# Fitting a Nanobody to 6-Phosphogluconolactonase

The starting design is a 125-residue nanobody that rests, mainly through its CDR3 loop, against a helical face of 6-phosphogluconolactonase from Bacteroidaceae. All structures here are computed, so every effect on binding is a prediction rather than a measurement.

Target sequence: MRLEVFPSSIEASRELILRLVEIIKEEPGKVFNIAVSGGNTPALMFDLWANEYMDITPWNRMHIYWVDERCVPPADSDSNYGMMRNLLLGLAPIPYENVFRIRGEAKPLKEAVRYSELVKKQVPFKQGWPEFDIILLGAGDDGHTSSIFPGQEDLLTSNDIYVLSTHPRNGQKRIAMTGYPILNARHVIFLITGKSKADVVEEICNSGDTGPAAYIAHHAQNVELFMDKGAALYIDDLNKKDLN

Starting design: QVQLVESGGGLVQAGGSLRLSCAASGFTVSNYQMAWFRRAPGKEREFVAAISKGDGTTYYADSVKGRFTISRDHAKNTVSLQMNSLRPEDTAVYYCAAVGFNPDDPDNEDMYPYWGQGTRVTVSA

Predicted complex (target, then binder):
Amino acid sequence: MRLEVFPSSIEASRELILRLVEIIKEEPGKVFNIAVSGGNTPALMFDLWANEYMDITPWNRMHIYWVDERCVPPADSDSNYGMMRNLLLGLAPIPYENVFRIRGEAKPLKEAVRYSELVKKQVPFKQGWPEFDIILLGAGDDGHTSSIFPGQEDLLTSNDIYVLSTHPRNGQKRIAMTGYPILNARHVIFLITGKSKADVVEEICNSGDTGPAAYIAHHAQNVELFMDKGAALYIDDLNKKDLN
Amino acid sequence: QVQLVESGGGLVQAGGSLRLSCAASGFTVSNYQMAWFRRAPGKEREFVAAISKGDGTTYYADSVKGRFTISRDHAKNTVSLQMNSLRPEDTAVYYCAAVGFNPDDPDNEDMYPYWGQGTRVTVSA
């Protein structure tokens, strides 16, 4: 697990964009299957991407999928697809046919099945699971990731690629990628910013599997954490220790 | 490509008024959340006011509520800060800032990637 701590959320976001472009350019001609997350933190990154990194990004080699989606229409302010479309993808020279949204407006159980089948057809398999090239994750204060919440850890070991999940506090239905596809990805990259994340970052950096984000970070093959100083508040002394 | 240029600063007596302007280029102001921050001598930069992308919801620091008004002008592509009943403690360099979405925490300077160079306001006793 590689840790990258930056002075601000803005710098962490800029450096993550540059890292993604670097990974894609290291394999000329390859099409990259990339699954993304939503929320306030990726919104900042998408805005920066659109304004500063449009011309260096190999859009034609990027196939975009979602890690999770809220079961709302794309025009809803809660839509992960709607947010990325408005901030980045609607402005970028990415071919329409390269964007594979989860249909938040569809019936949730039917859409979880449909999207799982889409991924089976389009993303190459390795060891019985789809192998995404890059999966971008956040982490909640409570330790959730991919809309897999504490108390729902059964979803981390599901035999399905995507499942229906329910937000434990407000009951909002979500469609979420399960654990095994995430663990199978070539690159798992977390973007985690703000002081409110300091506790969950400490959990991720320790050897305990106390939540879904920590579980993914400890069991995925190639994990990178992009953080600001606020999120890294409790791990500065741990950077001096061998965590290998 | 995103550029912000502040103007309208200067010297004013306590109780007076000033209007600051921020000219934007490379984007349309109504498509961005626009904010004013200030830095007084020897102090940290602090939030003053913001106006949200789209619907134009306004936010103010407690220290300026009722005295300062943020607004935008679509035709000129500017955001303005009308400052009334000025006090010596309003003396600062005022900065215009922008971000392409509405953050959950509009007063958090770390959510704004784009900044002007600032305009100086001095309020004399």

Numbering runs sequentially along each chain and follows no antibody scheme. In the binder's CDR3, Phe101 lies against the target's Ala43, Leu44 and Leu87, Pro113 against Ile10, Leu44 and Leu48, Met111 against Leu44, and Asp104 against Asn40. The backbones of binder Gly100 and Asp110 hydrogen-bond to target Asp47 and Ser9, respectively. Binder Tyr114 hydrogen-bonds to target Asn51 and Glu52, and Tyr32 in CDR1 also bonds to Asn51.

Each variant makes one mutation in the incumbent, the best design so far, and is judged against it.

## The loops near target Leu87

Binder Phe101 covers a nonpolar patch formed by the target's Ala43, Leu44 and Leu87. Would isoleucine in place of Phe101 strengthen the binder's grip?

Prediction: Yes, it strengthens binding, and this variant becomes the incumbent. Ile101 meets the same patch, which may suit a compact, branched side chain better than a flat ring. Elsewhere, binder Asp104 trades its packing against target Asn40 for a hydrogen bond, while Asp110 releases target Ser9 and Met111 leaves Leu44.

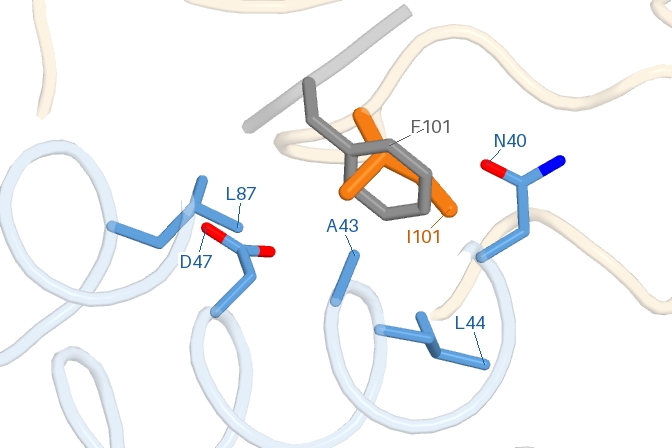
Isoleucine (orange) in place of Phe101 (gray), with target residues including Ala43, Leu44 and Leu87 in blue. These views use one predicted model apiece and draw its polar contacts as dashes; the description keeps to bonds found in a majority of the models.

Val29, in CDR1, has no lasting contact with the target. Does histidine in place of Val29 reduce the binder's affinity?

Prediction: No, affinity seems to increase, and the mutation is kept. His29 hydrogen-bonds to target Asp47 and leans on Leu91. Its binder neighbor Thr28 now touches target Ala50 and hydrogen-bonds to Asn51 through both backbone and side chain. A ring able to bond and pack at once probably helps seat this stretch of CDR1.

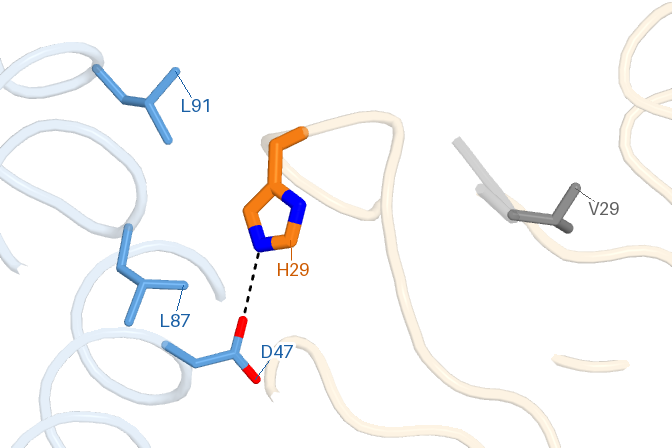
Histidine in place of Val29 near target Asp47, Leu87 and Leu91, with the old binder laid onto the new pose.

## Along CDR3

Binder Val99 only grazes the target's Leu44 and Asp47. Does phenylalanine in place of Val99 improve complementarity at the interface?

Prediction: No, binding worsens sharply, and valine stays. The variant has no reliable bound arrangement from which to read contacts. The larger ring may crowd the interface or distort the loop that carries Gly100 and Ile101.

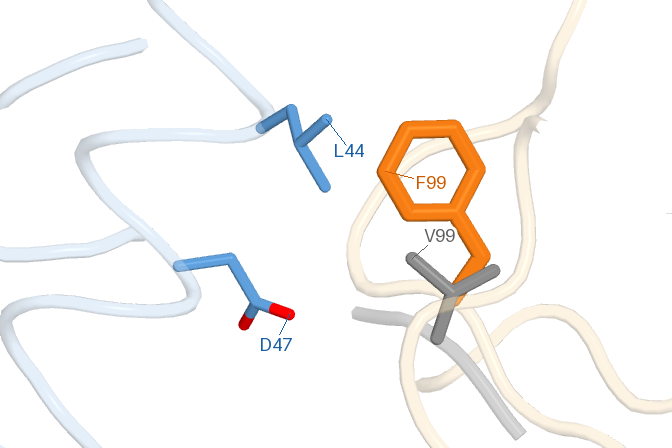
Phenylalanine in place of Val99, beside target Leu44 and Asp47.

Binder Asp105 makes no consistent contact with the target. Gain, loss or no change from glutamate in place of Asp105?

Prediction: No appreciable change, so the incumbent stands. Glu105 does not engage the target either. Keeping the negative charge while adding a methylene group apparently matters little here.

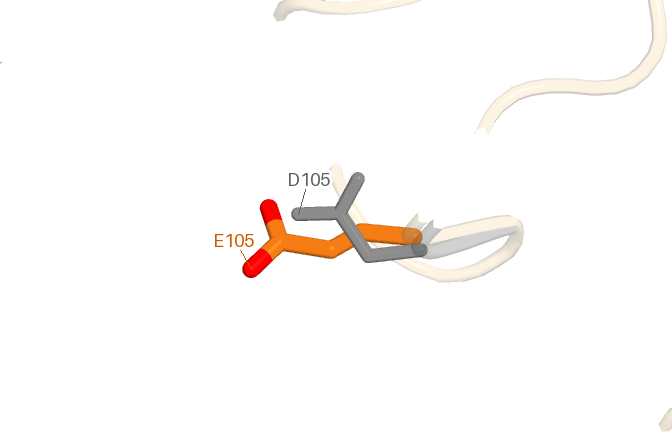
Glutamate in place of Asp105, with no target residue near enough to draw.

In the incumbent, Pro113 nestles against the target's Ile10 and Leu48. Which better describes the variant with asparagine in place of Pro113: a stronger binder than the incumbent, or a weaker one?

Prediction: A much weaker one, and proline is retained. No dependable pose emerges. Proline offers a nonpolar ring and restrains the backbone, so a flexible, polar asparagine plausibly sacrifices both the hydrophobic fit and the loop's shape.

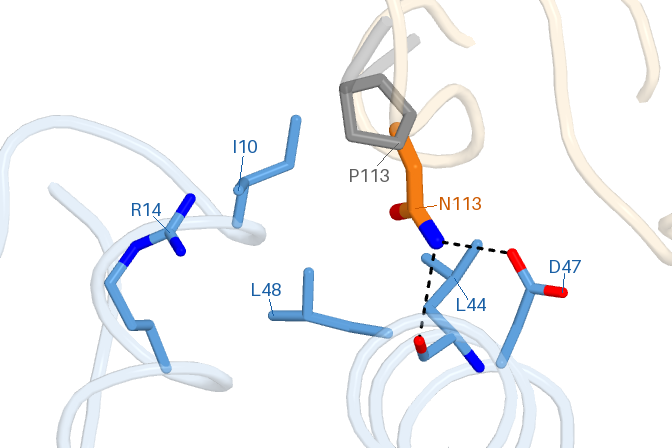
Asparagine in place of Pro113, with target residues including Ile10, Leu44 and Leu48.

Binder Ile101 sits on the target's Ala43, Leu44 and Leu87. Is this binder improved by tyrosine in place of Ile101?

Prediction: It appears not; binding worsens greatly, and isoleucine stays. Tyr101 touches the same residues, and binder Pro113 even regains target Leu44, so the contacts alone do not explain the drop. Since isoleucine outperforms both phenylalanine and tyrosine, the patch may prefer a smaller aliphatic group, and tyrosine's hydroxyl could be costly to bury.

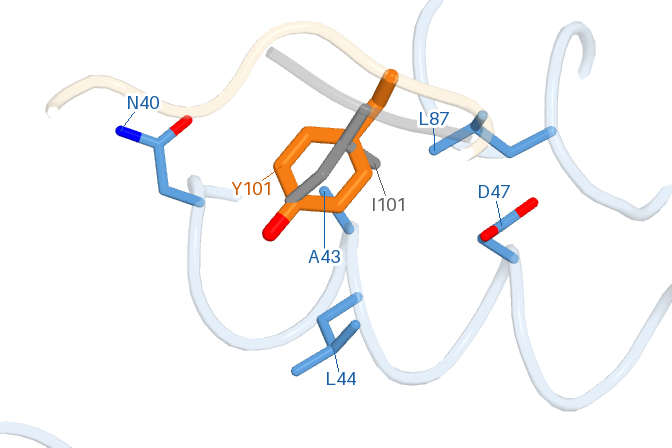
Tyrosine in place of Ile101, with target residues including Ala43, Leu44 and Leu87.

Binder Pro103 has no regular partner on the target. Would leucine in place of Pro103 strengthen the binder's grip?

Prediction: Yes, it strengthens binding, and the variant takes over as incumbent. Leu103 also lacks a regular partner, leaving the gain unexplained by contacts. One possibility is that lifting proline's backbone restraint lets CDR3 settle more comfortably.

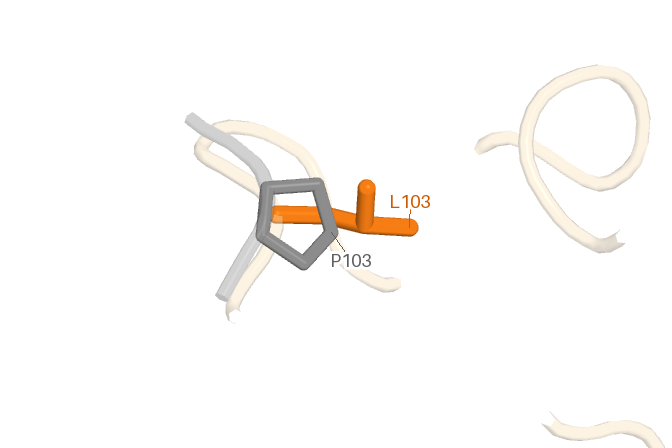
Leucine in place of Pro103, with no target residue close enough to show.

Binder Tyr114 now rests against target Glu52 and hydrogen-bonds to it. Does lysine in place of Tyr114 reduce the binder's affinity?

Prediction: Yes, affinity seems to fall steeply, and the mutation is dropped. The variant cannot be placed on the target with confidence. Lysine could in principle pair with glutamate, but its charge appears to be no substitute for tyrosine's broad ring and firmly positioned hydroxyl.

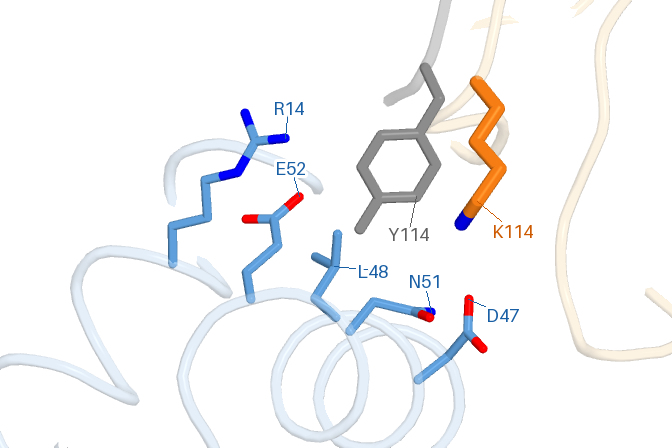
Lysine in place of Tyr114, with target residues including Arg14, Asn51 and Glu52.

## The edges near target Asn51 and Ile10

Gly26, in CDR1, just brushes the target's Asn51. Does proline in place of Gly26 improve complementarity at the interface?

Prediction: No, binding worsens, so glycine remains. Pro26 makes no stable contact, and binder Thr28 loses its hold on target Ala50 along with its backbone hydrogen bond to Asn51. Binder Tyr32 picks up target Asp47 and Asn51, apparently without compensating. Proline's rigidity likely bends CDR1 away from a shape that glycine allows.

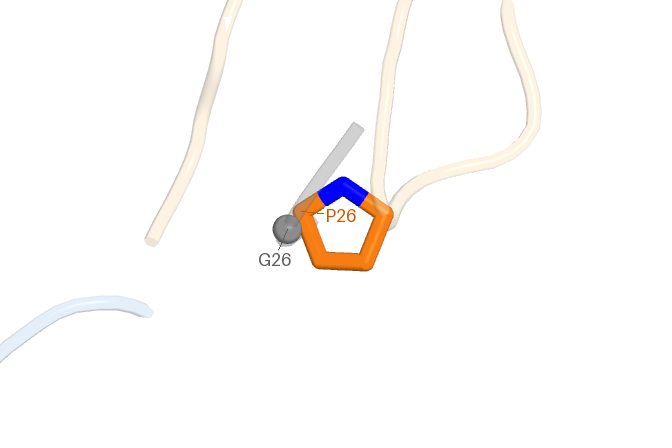
Proline in place of Gly26, with no target residue within drawing range.

Tyr112, in CDR3, makes only glancing contact with target Ile10. Gain, loss or no change from arginine in place of Tyr112?

Prediction: A large loss, and the incumbent holds. The variant finds no convincing pose, which so faint an original contact does not explain. Tyrosine may support the fold of CDR3, or arginine's charge may be unwelcome beside the nonpolar Ile10.

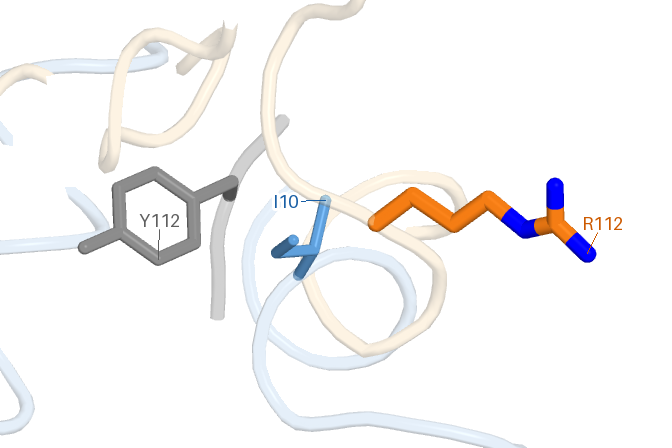
Arginine in place of Tyr112 near target Ile10, with the variant laid onto the earlier design's pose.

## Around the target's polar side chains

Binder Thr28 lies against target Ala50 and Leu91, and hydrogen-bonds to Asn51 and the backbone of Ala50. With asparagine in place of Thr28, is the variant a stronger binder than the incumbent, or a weaker one?

Prediction: A far weaker one, so threonine stays. Asn28 has no steady hold, binder His29 loses target Asp47 and Leu91, and framework Val2 leaves target Asn51. Binder Tyr32 and Tyr114 bond to Asn51 instead, and Met111 returns to target Leu44. Asparagine can form hydrogen bonds, but it probably lacks the nonpolar surface that seats this segment.

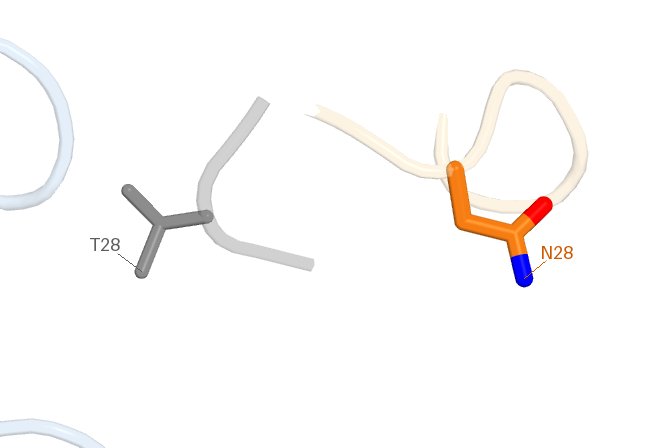
Asparagine in place of Thr28, with the old binder laid onto the new pose and no target residue near enough to draw.

Binder Asp104 now only skims the target's Asn40. Is this binder improved by glutamine in place of Asp104?

Prediction: It appears not; little changes, and aspartate is kept. Gln104 touches Asn40 just as lightly, suggesting that the negative charge contributes little here.

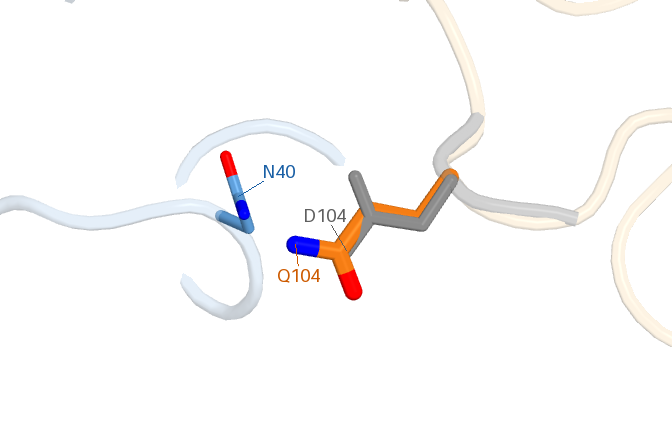
Glutamine in place of Asp104, beside target Asn40.

Binder Tyr114 meets target Glu52 through packing and hydrogen bonding. Would leucine in place of Tyr114 strengthen the binder's grip?

Prediction: No, it weakens the grip severely, and tyrosine remains. As with lysine, no trustworthy pose results. Neither positive charge nor aliphatic bulk seems to replace tyrosine, although these variants do not separate the value of its ring from that of its hydroxyl.

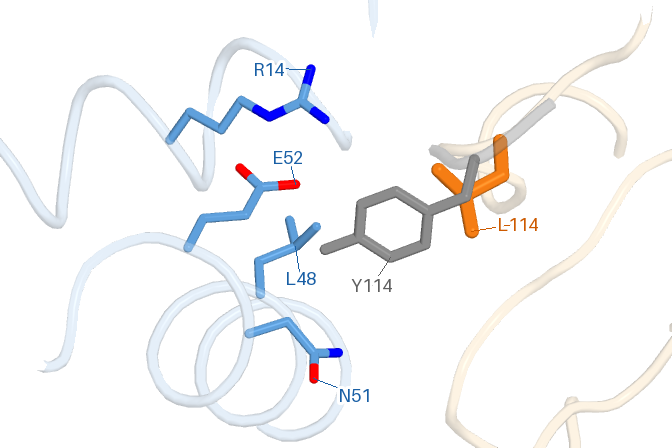
Leucine in place of Tyr114, near target Arg14, Leu48, Asn51 and Glu52.

Binder His29 hydrogen-bonds to target Asp47 and rests on Leu91. Does valine in place of His29 reduce the binder's affinity?

Prediction: Yes, affinity seems to decrease greatly, and histidine stays. Val29 is disengaged, as it is in the starting design, and binder Thr28 loses target Ala50 and its backbone bond to Asn51. Binder Tyr32 bonds to target Asp47 and Asn51, and Met111 touches Leu44. This reversal supports the idea that histidine both binds directly and positions its neighbor.

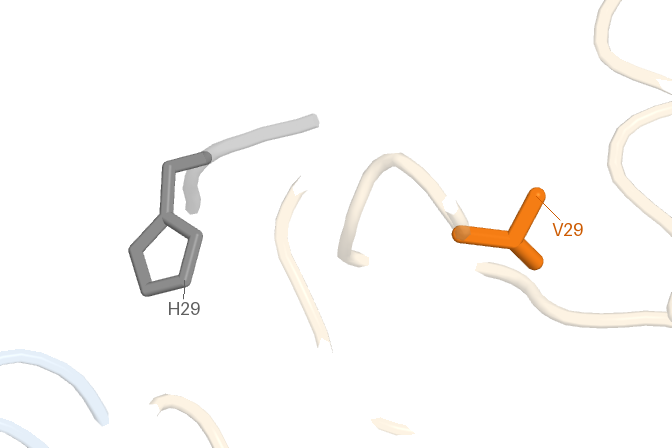
Valine in place of His29, with the old binder laid onto the new pose and no target residue close enough to show.

Binder Thr28 combines hydrogen bonds to target Ala50 and Asn51 with packing against Ala50 and Leu91. Does tyrosine in place of Thr28 improve complementarity at the interface?

Prediction: No, binding is about unchanged, and the incumbent stands. Tyr28 keeps the packing and the backbone bond to Asn51, and also reaches target Met54, but gives up threonine's other hydrogen bonds. The added nonpolar contact may offset that loss.

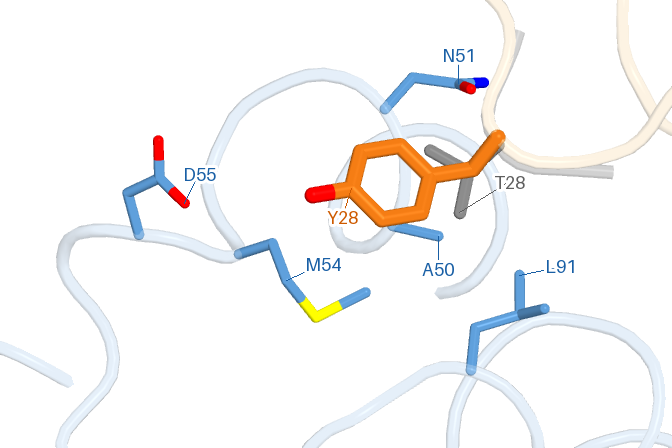
Tyrosine in place of Thr28, with target residues including Ala50, Asn51, Met54 and Leu91.

## The whole interface

The best design carries histidine in place of Val29, isoleucine in place of Phe101 and leucine in place of Pro103. It is predicted to bind far better than the starting design, and its interface is modeled with confidence.

Final design: QVQLVESGGGLVQAGGSLRLSCAASGFTHSNYQMAWFRRAPGKEREFVAAISKGDGTTYYADSVKGRFTISRDHAKNTVSLQMNSLRPEDTAVYYCAAVGINLDDPDNEDMYPYWGQGTRVTVSA

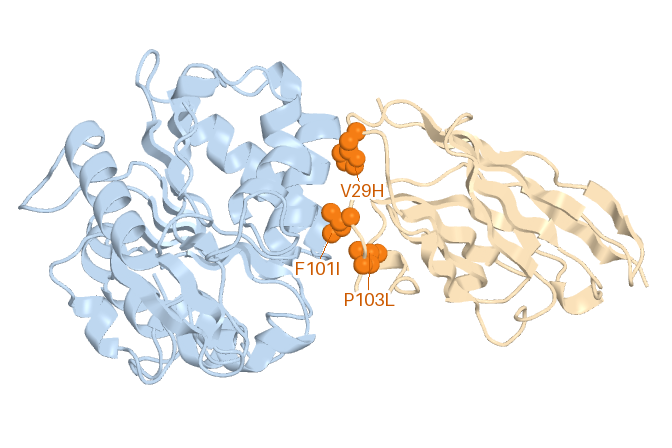
The final complex, with the target in pale blue, the binder in pale orange and the side chains that differ from the start as orange spheres.

The predictions favor a binder that engages this target through both CDR3 and CDR1. In CDR3, they favor compact, aliphatic Ile101 on target Ala43, Leu44 and Leu87, rigid Pro113 on Ile10 and Leu48, and aromatic, hydrogen-bonding Tyr114 at Glu52, with the Gly100 backbone bonded to Asp47. In CDR1, they favor His29 spanning target Asp47 and Leu91, beside a residue at position 28 that can pack against Ala50 and Leu91, either threonine or tyrosine. Leucine is preferred to proline at binder position 103 for no evident contact reason, while positions 104 and 105 tolerate the conservative mutations tried.

The predictions argue against aromatic bulk at binder positions 99 and 101, asparagine at 28 or 113, valine at 29, proline at 26, arginine at 112, and lysine or leucine at 114. Even residues that scarcely touch this target, such as the binder's Gly26, Val99 and Tyr112, can be costly to replace in the models.